User: A tryptophan on a strand sits at the edge of an otherwise helical site on my target, a RelE/ParE family toxin from a type II toxin-antitoxin system in Pseudomonadota.

Target: MEIQWTQKAQDDLERIYRFACQYSRQHADNVLERLLIGTSGLADHPRIGVSQIRYEPREVRKILFDDYDVHYEIQRDTIYIVDLWHTREDR

Starting antibody Fv: VH: EVQLVQSGAEVKKPGSSVKVSCKASGYDFSSAYMSWVRQAPGQGLEWMGVILASAKFINYAQKFQGRVTITADESTSTAYMELSSLRSEDTAVYYCARSKKDRFYIIQYWGQGTLVTVSS VL: NFMLTQPHSVSESPGKTVTISCTRSSGDIEYLGVQWYQQRPGSAPTTVIYEDDKRPSGVPDRFSGSIDSSSNSASLTISGLKTEDEADYYCQSQRLVNMQDVFGGGTKLTVL

Modelled complex:
């Protein structure tokens, strides 16, 4: 399956990276690597995330990578990364 | 010392495929990012894709999606880039490039380059 | 998506100083490490600056890098120009979403 990032998800990733840079560039790079490697693994296991039934008939799922929530949508052969946020952002 | 030694120059016909190899030595091959970058004659550097063998992480530039395949053989410390459906505009020098272990965005070592000529 | 814009060519005399600019079209250049590569004719690129302003071992201290946040640009400065500095120079940044290297168009430095 192919993975694509929406513009919103790309913006979210940049926001997360910029916030993490306030601690150190090395920390921000580790966060980025975790998110990119983690989301790339969805191509092999597309339904590992928790189904979000409120979006039906759209197949939207949520997965947690460390302290980061990722929403993604499955359409045919493509997984769309839709948005990301730090778990403390959404209390 | 880290060295990246690429396979020799190739002449290809349009519509065929080419597979360029890049043998790494002097470092832990599996734990560093390897990028492929090409340069058409008189042109700039163009990123094609990246692999991290230890994580089985592979990404391609959208321009090459569907035509490029990047692989790695950890047992021989060798990365490969295969480009299919060759056209004359694919004539370029192809480089493998290895990033610093803890800094994926810092290219630390470049291969010597492999000239691929696609003659129409 | 963003572009890195460099001047097509620059020239300067031996012993003088040249500055090569690299302007990012969107998103902040400041948060991503900027690399600079030197490429002599017929050779592979080599890294002369990484992470904005750091020099690899063996690169002379007359090579320096800087970031200007107000113009969203990076600069490579070469002082005390030598004829062996005549080469193409590329800046590089990253598109985060796929660990993509984004290269500037390159600058041909001529030392007259």
């Amino acid at each position: 399956m192919e993975i694509q990032w929406t513009q919103k998800a790309q913006d979210d990733l940049e926001r997360i990276y910029r916030f993490a840079c306030q601690y150190s560039r090395q920390h921000a790079d580790n966060v980025l690597e975790r998110l990119l490697i983690g989301t790339s693994g969805l191509a092999d296991h597309p339904r590992i995330g928790v189904s979000q039934i409120r979006y039906e008939p759209r197949e939207v799922r949520k997965i947690l990578f460390d302290d980061y929530d990722v929403h993604y949508e499955i359409q045919r052969d493509t997984i769309y990364i839709v948005d990301l946020w730090h778990t403390r952002e959404d209390r | 010392e880290v060295q990246l030694v690429q396979s020799g120059a190739e002449v290809k016909k349009p519509g065929s495929s080419v597979k360029v190899s890049c043998k790494a030595s002097g470092y832990d091959f599996s734990s560093a990012y390897m990028s492929w970058v090409r340069q058409a004659p008189g042109q700039g550097l163009e990123w094609m894709g990246v692999i991290l063998a230890s994580a089985k992480f592979i990404n391609y530039a959208q321009k090459f999606q569907g035509r490029v395949t990047i692989t790695a053989d950890e047992s021989t410390s060798t990365a490969y880039m295969e480009l299919s459906s060759l056209r004359s505009e694919d004539t370029a020098v192809y480089y493998c490039a290895r990033s610093k272990k803890d800094r994926f965005y810092i290219i630390q070592y470049w291969g010597q380059g492999t000239l691929v000529t696609v003659s129409s | 998506n963003f572009m890195l814009t460099q001047p097509h060519s620059v020239s300067e005399s031996p012993g003088k100083t040249v500055t090569i600019s690299c302007t990012r079209s969107s998103g902040d250049i400041e948060y991503l490490g900027v690399q600079w590569y030197q490429q002599r004719p017929g050779s592979a690129p080599t890294t002369v600056i990484y992470e904005d302003d750091k020099r690899p071992s063996g690169v002379p201290d007359r090579f320096s890098g800087s970031i200007d946040s107000s113009s969203n640009s990076a600069s490579l400065t070469i002082s005390g120009l030598k004829t062996e500095d005549e080469a193409d120079y590329y800046c590089q940044s990253q598109r985060l979403v796929n660990m993509q290297d984004v290269f500037g168009g390159g600058t041909k430095l001529t030392v007259l």

How should I read the outcomes?

Expert: Every structure and outcome here is a computed view of the interface, and none is a laboratory measurement. Numbering runs sequentially along each chain. Binder residues carry VH or VL, and the rest belong to the target.

User: VH F57, in CDR-H2, lies against target L36, I37 and S40. Would the VH F57D mutant be preferred over the starting design?

Expert: No, the starting design is predicted to bind far better and remains the current lead. The mutant cannot be placed reliably on the target. Replacing an aromatic ring with a short, charged side chain probably costs too much on this largely hydrophobic patch.

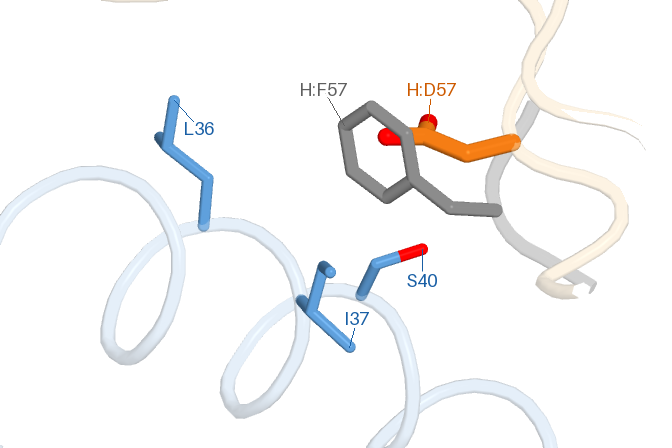
VH F57D is shown by target L36, I37 and S40, with the old side chain gray, the new one orange and target residues blue. Only one of the repeated predictions is pictured each time, with dashes for its possible hydrogen bonds; a bond that most other predictions lack is treated as absent in the text.

User: VL L96, in CDR-L3, touches target E14, Y17 and L32. Would ordering VL L96I give me a better binder?

Expert: No, expect an equivalent binder, so the current lead stays. Isoleucine keeps those contacts and adds L13. A hydrophobic side chain of the same size seems to serve equally well.

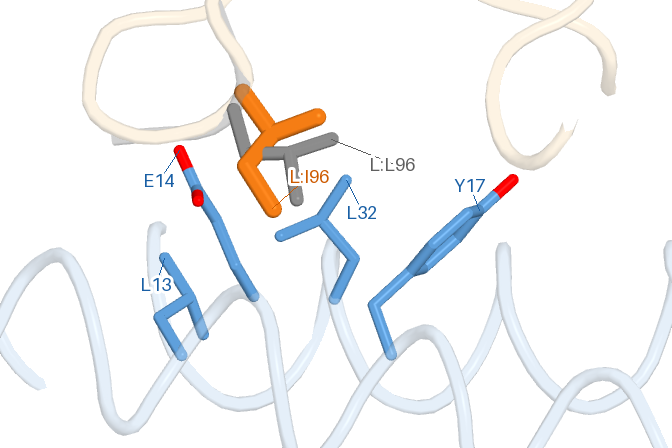
VL L96I is shown with target L13, E14, Y17 and L32.

User: VL L32, in CDR-L1, rests on target Y17. Tell me whether VL L32Y improves affinity.

Expert: Yes, predicted affinity improves, and this mutant becomes the current lead. The tyrosine still rests on Y17 and adds a hydrogen bond to E14, although VH Y33 loses its packing against E33. The benefit likely comes from a ring that preserves the packing while carrying a hydroxyl out to the carboxylate.

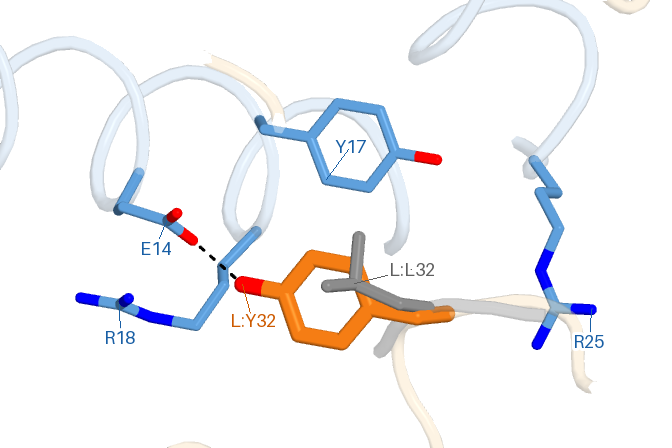
VL L32Y is shown with target E14, Y17, R18 and R25.

User: Say we engineer in VL L96V, where leucine meets target E14, Y17 and L32. Gain, loss, or no real change?

Expert: A predicted loss. Valine touches the same residues plus L13, and hydrogen bonds appear from the VL Y31 backbone to R25 and from VL R95 to Q10. These contacts don't explain the drop. Since the similarly branched isoleucine is tolerated, valine may simply be too small.

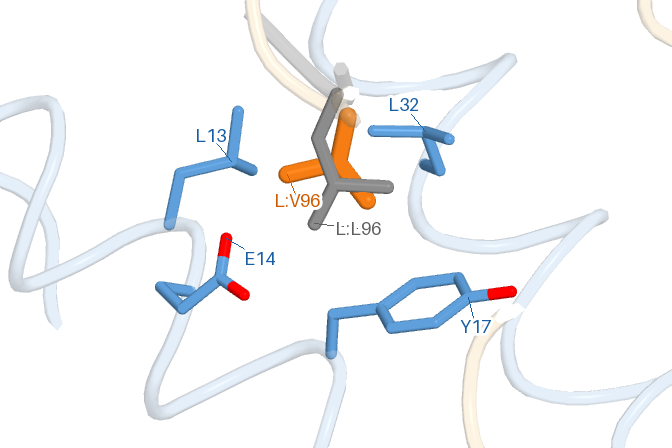
VL L96V is shown with target L13, E14, Y17 and L32.

User: VH F57 covers target L36, I37 and S40, while VH D102, in CDR-H3, has no lasting contact. Does VH F57Y/D102A strengthen binding?

Expert: Yes, it strengthens modelled binding, and both substitutions join VL L32Y in the current lead. Tyrosine covers the same patch, and alanine just grazes D29 and E33. VL Q94 gains a hydrogen bond to Y17, while VL E51 comes close to the like-charged D29. VH R103 lets go of Q26, and VL M99 of E33.

Removing a negative charge near two target carboxylates may ease repulsion, but neither substitution is tested alone, so neither can take the credit.

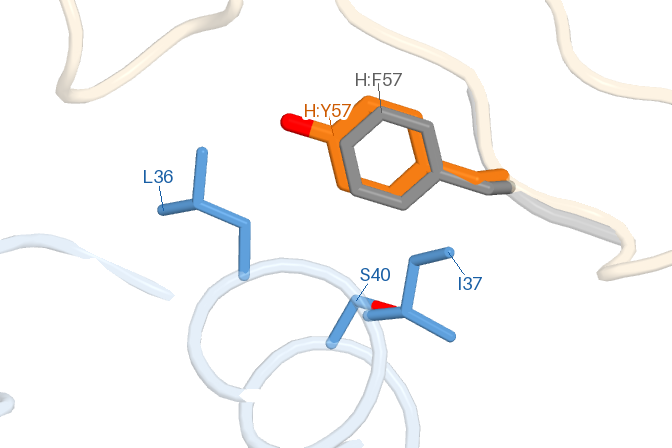
VH F57Y is shown with target L36, I37 and S40.

User: In CDR-L1, VL Y31 leans on target R18 and makes a backbone hydrogen bond to R25, which VL G33 only brushes. What does VL Y31Q/G33Y do to affinity?

Expert: It lowers predicted affinity. Glutamine still meets R18 and the new tyrosine lies against R25, but VL Q94 loses its bond to Y17, and VL E51 is no longer near D29. Glutamine may replace the ring poorly, or the bulk replacing glycine may disturb the loop. This pair cannot separate those possibilities.

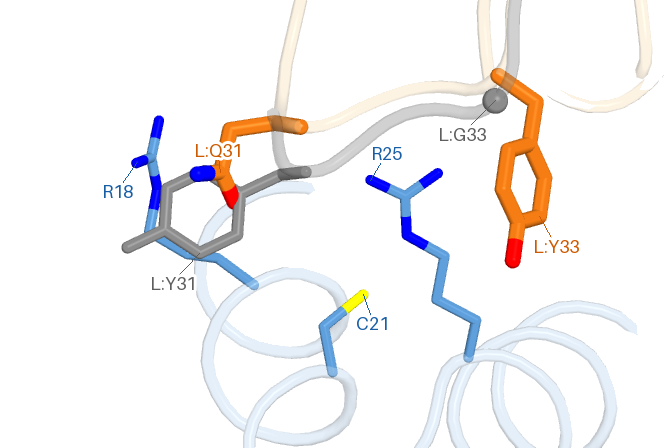
VL Y31Q/G33Y is shown with target R18, C21 and R25.

User: VL V97, in CDR-L3, nestles against the site's tryptophan, W5, along with Q10 and L13. Would VL V97G be preferred for engaging the target?

Expert: No, the current lead is predicted to bind far better. Glycine only skims Q10, L13 and L36, and the W5 contact is gone. VL Y31 picks up C21, but the hydrogen bonds from VL Y32 to E14 and VL Q94 to Y17 disappear. Removing the side chain probably leaves a hydrophobic hollow unfilled and loosens the loop.

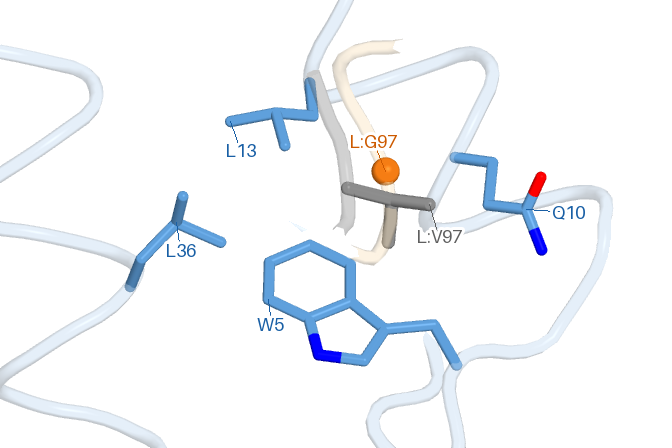
VL V97G is shown with target W5, Q10, L13 and L36.

User: VH K101, in CDR-H3, has no consistent partner on the target. Would ordering VH K101R get me a better binder?

Expert: No, the prediction is an equivalent binder, so lysine stays. Arginine forms a salt bridge with E33, and VL E51 no longer sits close to D29. Both look helpful, but the cost of pulling charged groups away from water may offset the bridge.

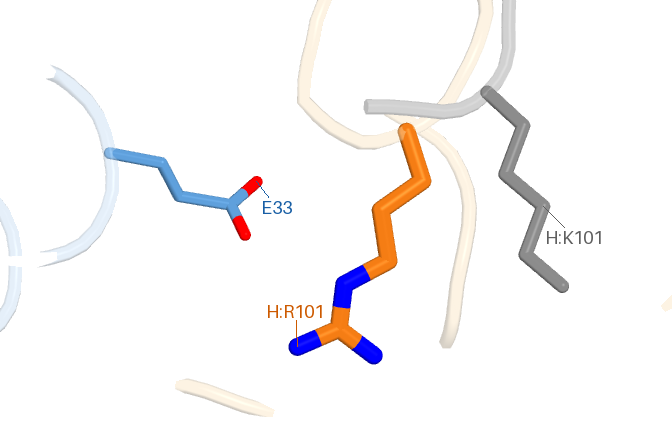
VH K101R is shown with target E33.

User: In the current lead, VL L96 still contacts target E14, Y17 and L32. Does VL L96V improve affinity in this background?

Expert: No, computed affinity drops again. Valine keeps those partners, VL Y31 gains C21, and VL R95 bonds to Q10. VL Q94 loses its bond to Y17, and VL E51 parts from D29. A drop in both backgrounds supports the idea that valine fills this space less well.

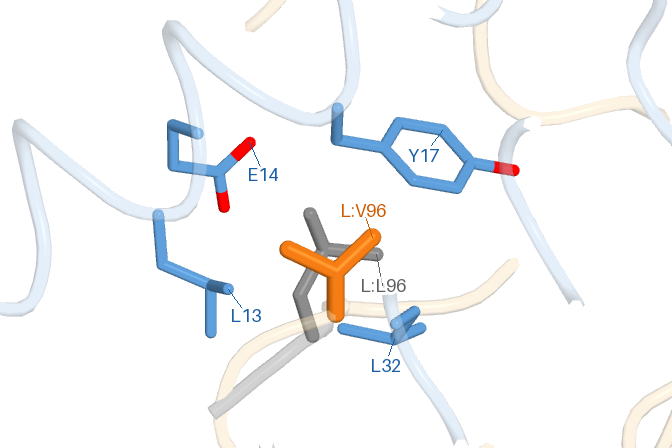
VL L96V is shown among target L13, E14, Y17 and L32.

User: VL Q94, in CDR-L3, hydrogen-bonds to target Y17. Say we put in VL Q94F: gain, loss, or no real change?

Expert: No real change is predicted, and glutamine is kept. Phenylalanine packs against Y17, perhaps making up for the lost bond. Elsewhere, VH R103 bonds to Q26, VL D28 forms a salt bridge with R18, the L13 contact passes from VL V97 to VL L96, and VL E51 leaves D29.

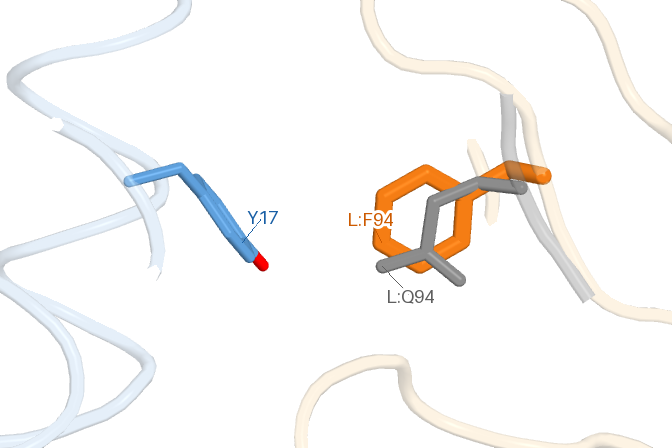
VL Q94F is shown with target Y17.

User: Does VL V97P, replacing the valine against target W5, Q10 and L13, strengthen binding?

Expert: No, modelled binding gets much weaker. Proline retains W5 and Q10 but misses L13. VH Y57 loses I37, VL L96 loses E14 and VL Q94 loses Y17, though VH R103 gains Q26 and VL Y31 gains C21. Proline's constrained backbone may reshape the loop. Together with glycine, it suggests that both valine's shape and its backbone preferences matter.

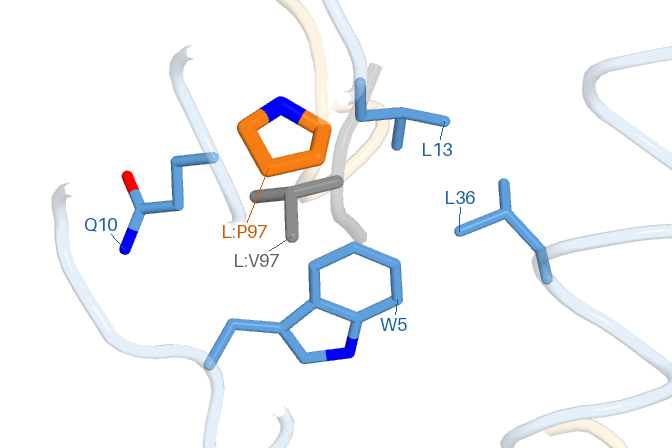
VL V97P is shown with target W5, Q10, L13 and L36.

User: VH F104, in CDR-H3, presses on target L32. What does VH F104M do to affinity?

Expert: It is expected to lower it. Methionine leaves target L32 and makes only glancing contact with L36, even as VL Y31 gains C21 and VL L96 gains L13. A flexible chain probably covers that leucine less well than a broad, rigid ring.

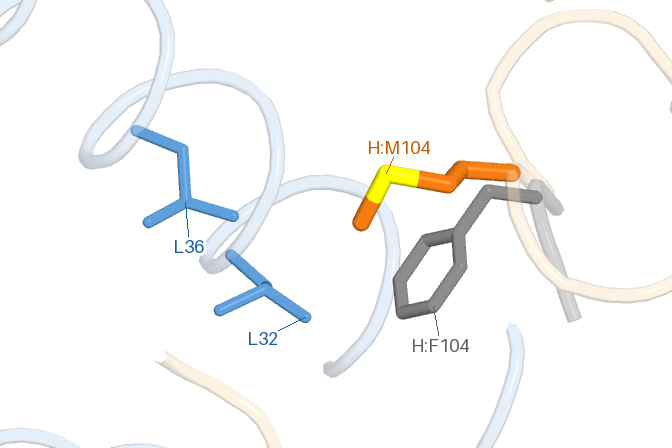
VH F104M is shown with target L32 and L36.

User: VH Y33, in CDR-H1, hydrogen-bonds to target E33. Would VH Y33H be preferred over the current lead?

Expert: No, the current lead is predicted to bind better. Histidine keeps the bond to E33, and new packing joins VH R103 to Q26, VH F104 to D29 and VL M99 to E33. VL E51 moves off D29, but VH Y105 loses its hydrogen bond there. The shorter ring may shift its neighbors, though the contacts give no clear cause.

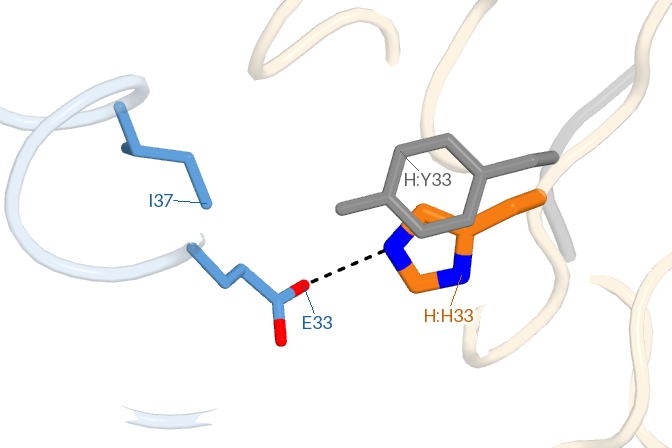
VH Y33H is shown with target E33 and I37.

User: VL V97 sits against target W5, Q10 and L13, while neighboring VL N98 makes no stable contact. Would ordering VL V97G/N98G give me a better binder?

Expert: No, expect a far worse one. The binder shifts on the target, with VL G97 merely brushing target L32 and L36, and VL G98 unengaged. VH Y57 loses I37 and S40, and VH R103 loses its salt bridge to D29, while VH K101 pairs with E33 and VL R95 bonds to Q10. VL V97G alone brings a large predicted loss, so it is probably enough to account for this one.

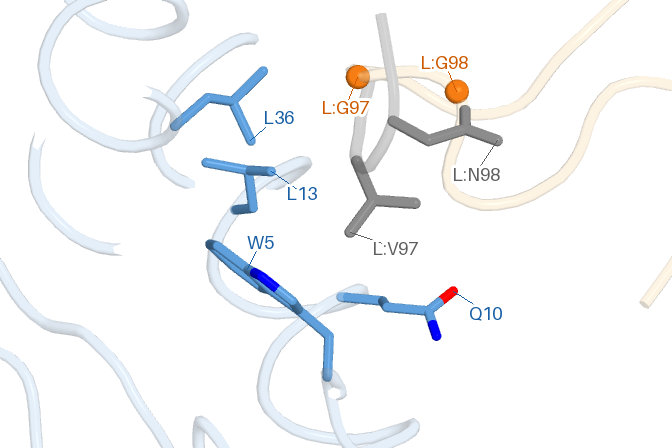
VL V97G/N98G is shown with target W5, Q10, L13 and L36.

User: VH K101 lacks a regular partner, and VL L96 touches target E14, Y17 and L32. Tell me whether VH K101R/VL L96V improves affinity.

Expert: No, predicted affinity drops. Valine keeps the same partners, and this time arginine finds no lasting contact. Given how each substitution fares alone, valine is the likely cause.

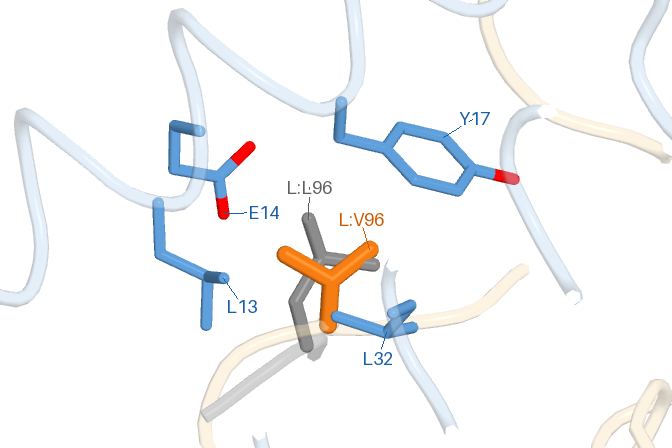
VL L96V is shown beside target L13, E14, Y17 and L32.

User: Which design comes out best overall?

Expert: The one carrying VL L32Y and VH F57Y/D102A: VH: EVQLVQSGAEVKKPGSSVKVSCKASGYDFSSAYMSWVRQAPGQGLEWMGVILASAKYINYAQKFQGRVTITADESTSTAYMELSSLRSEDTAVYYCARSKKARFYIIQYWGQGTLVTVSS VL: NFMLTQPHSVSESPGKTVTISCTRSSGDIEYYGVQWYQQRPGSAPTTVIYEDDKRPSGVPDRFSGSIDSSSNSASLTISGLKTEDEADYYCQSQRLVNMQDVFGGGTKLTVL

It is predicted to bind far better than the starting design, and its interface is modelled with confidence.

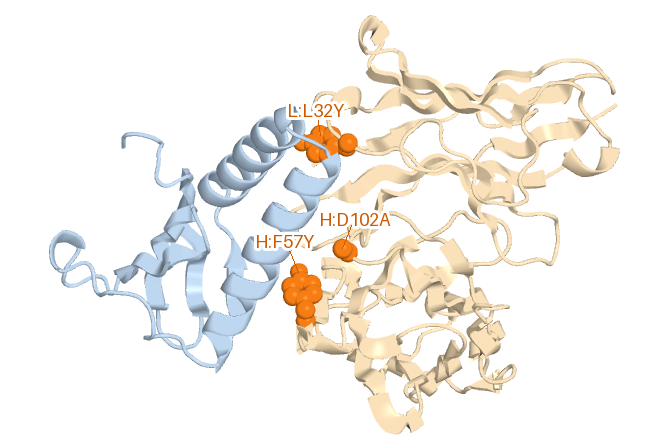
The whole final complex is shown with the target pale blue, the binder pale orange and side chains that differ from the start as orange spheres.

User: What does this target want from a binder?

Expert: The predictions favor well-fitted hydrophobic side chains in CDR-L3: valine at VL 97 against W5, Q10 and L13, and leucine or isoleucine at VL 96 against target Y17 and L32. They also favor aromatic rings at VH 57, over L36 and I37, and at VH 104, on target L32.

For the target's acidic residues, they favor tyrosines that offer hydrogen bonds, with VL Y32 reaching E14 and VH Y33 reaching E33. Alanine at VH 102, near D29 and E33, is supported only in combination with VH Y57. Arginine at VH 101 and phenylalanine at VL 94 are tolerated without predicted benefit.

The predictions weigh most heavily against aspartate at VH 57 and glycine or proline at VL 97. They also disfavor valine at VL 96, methionine at VH 104, histidine at VH 33 and the VL Y31Q/G33Y pair.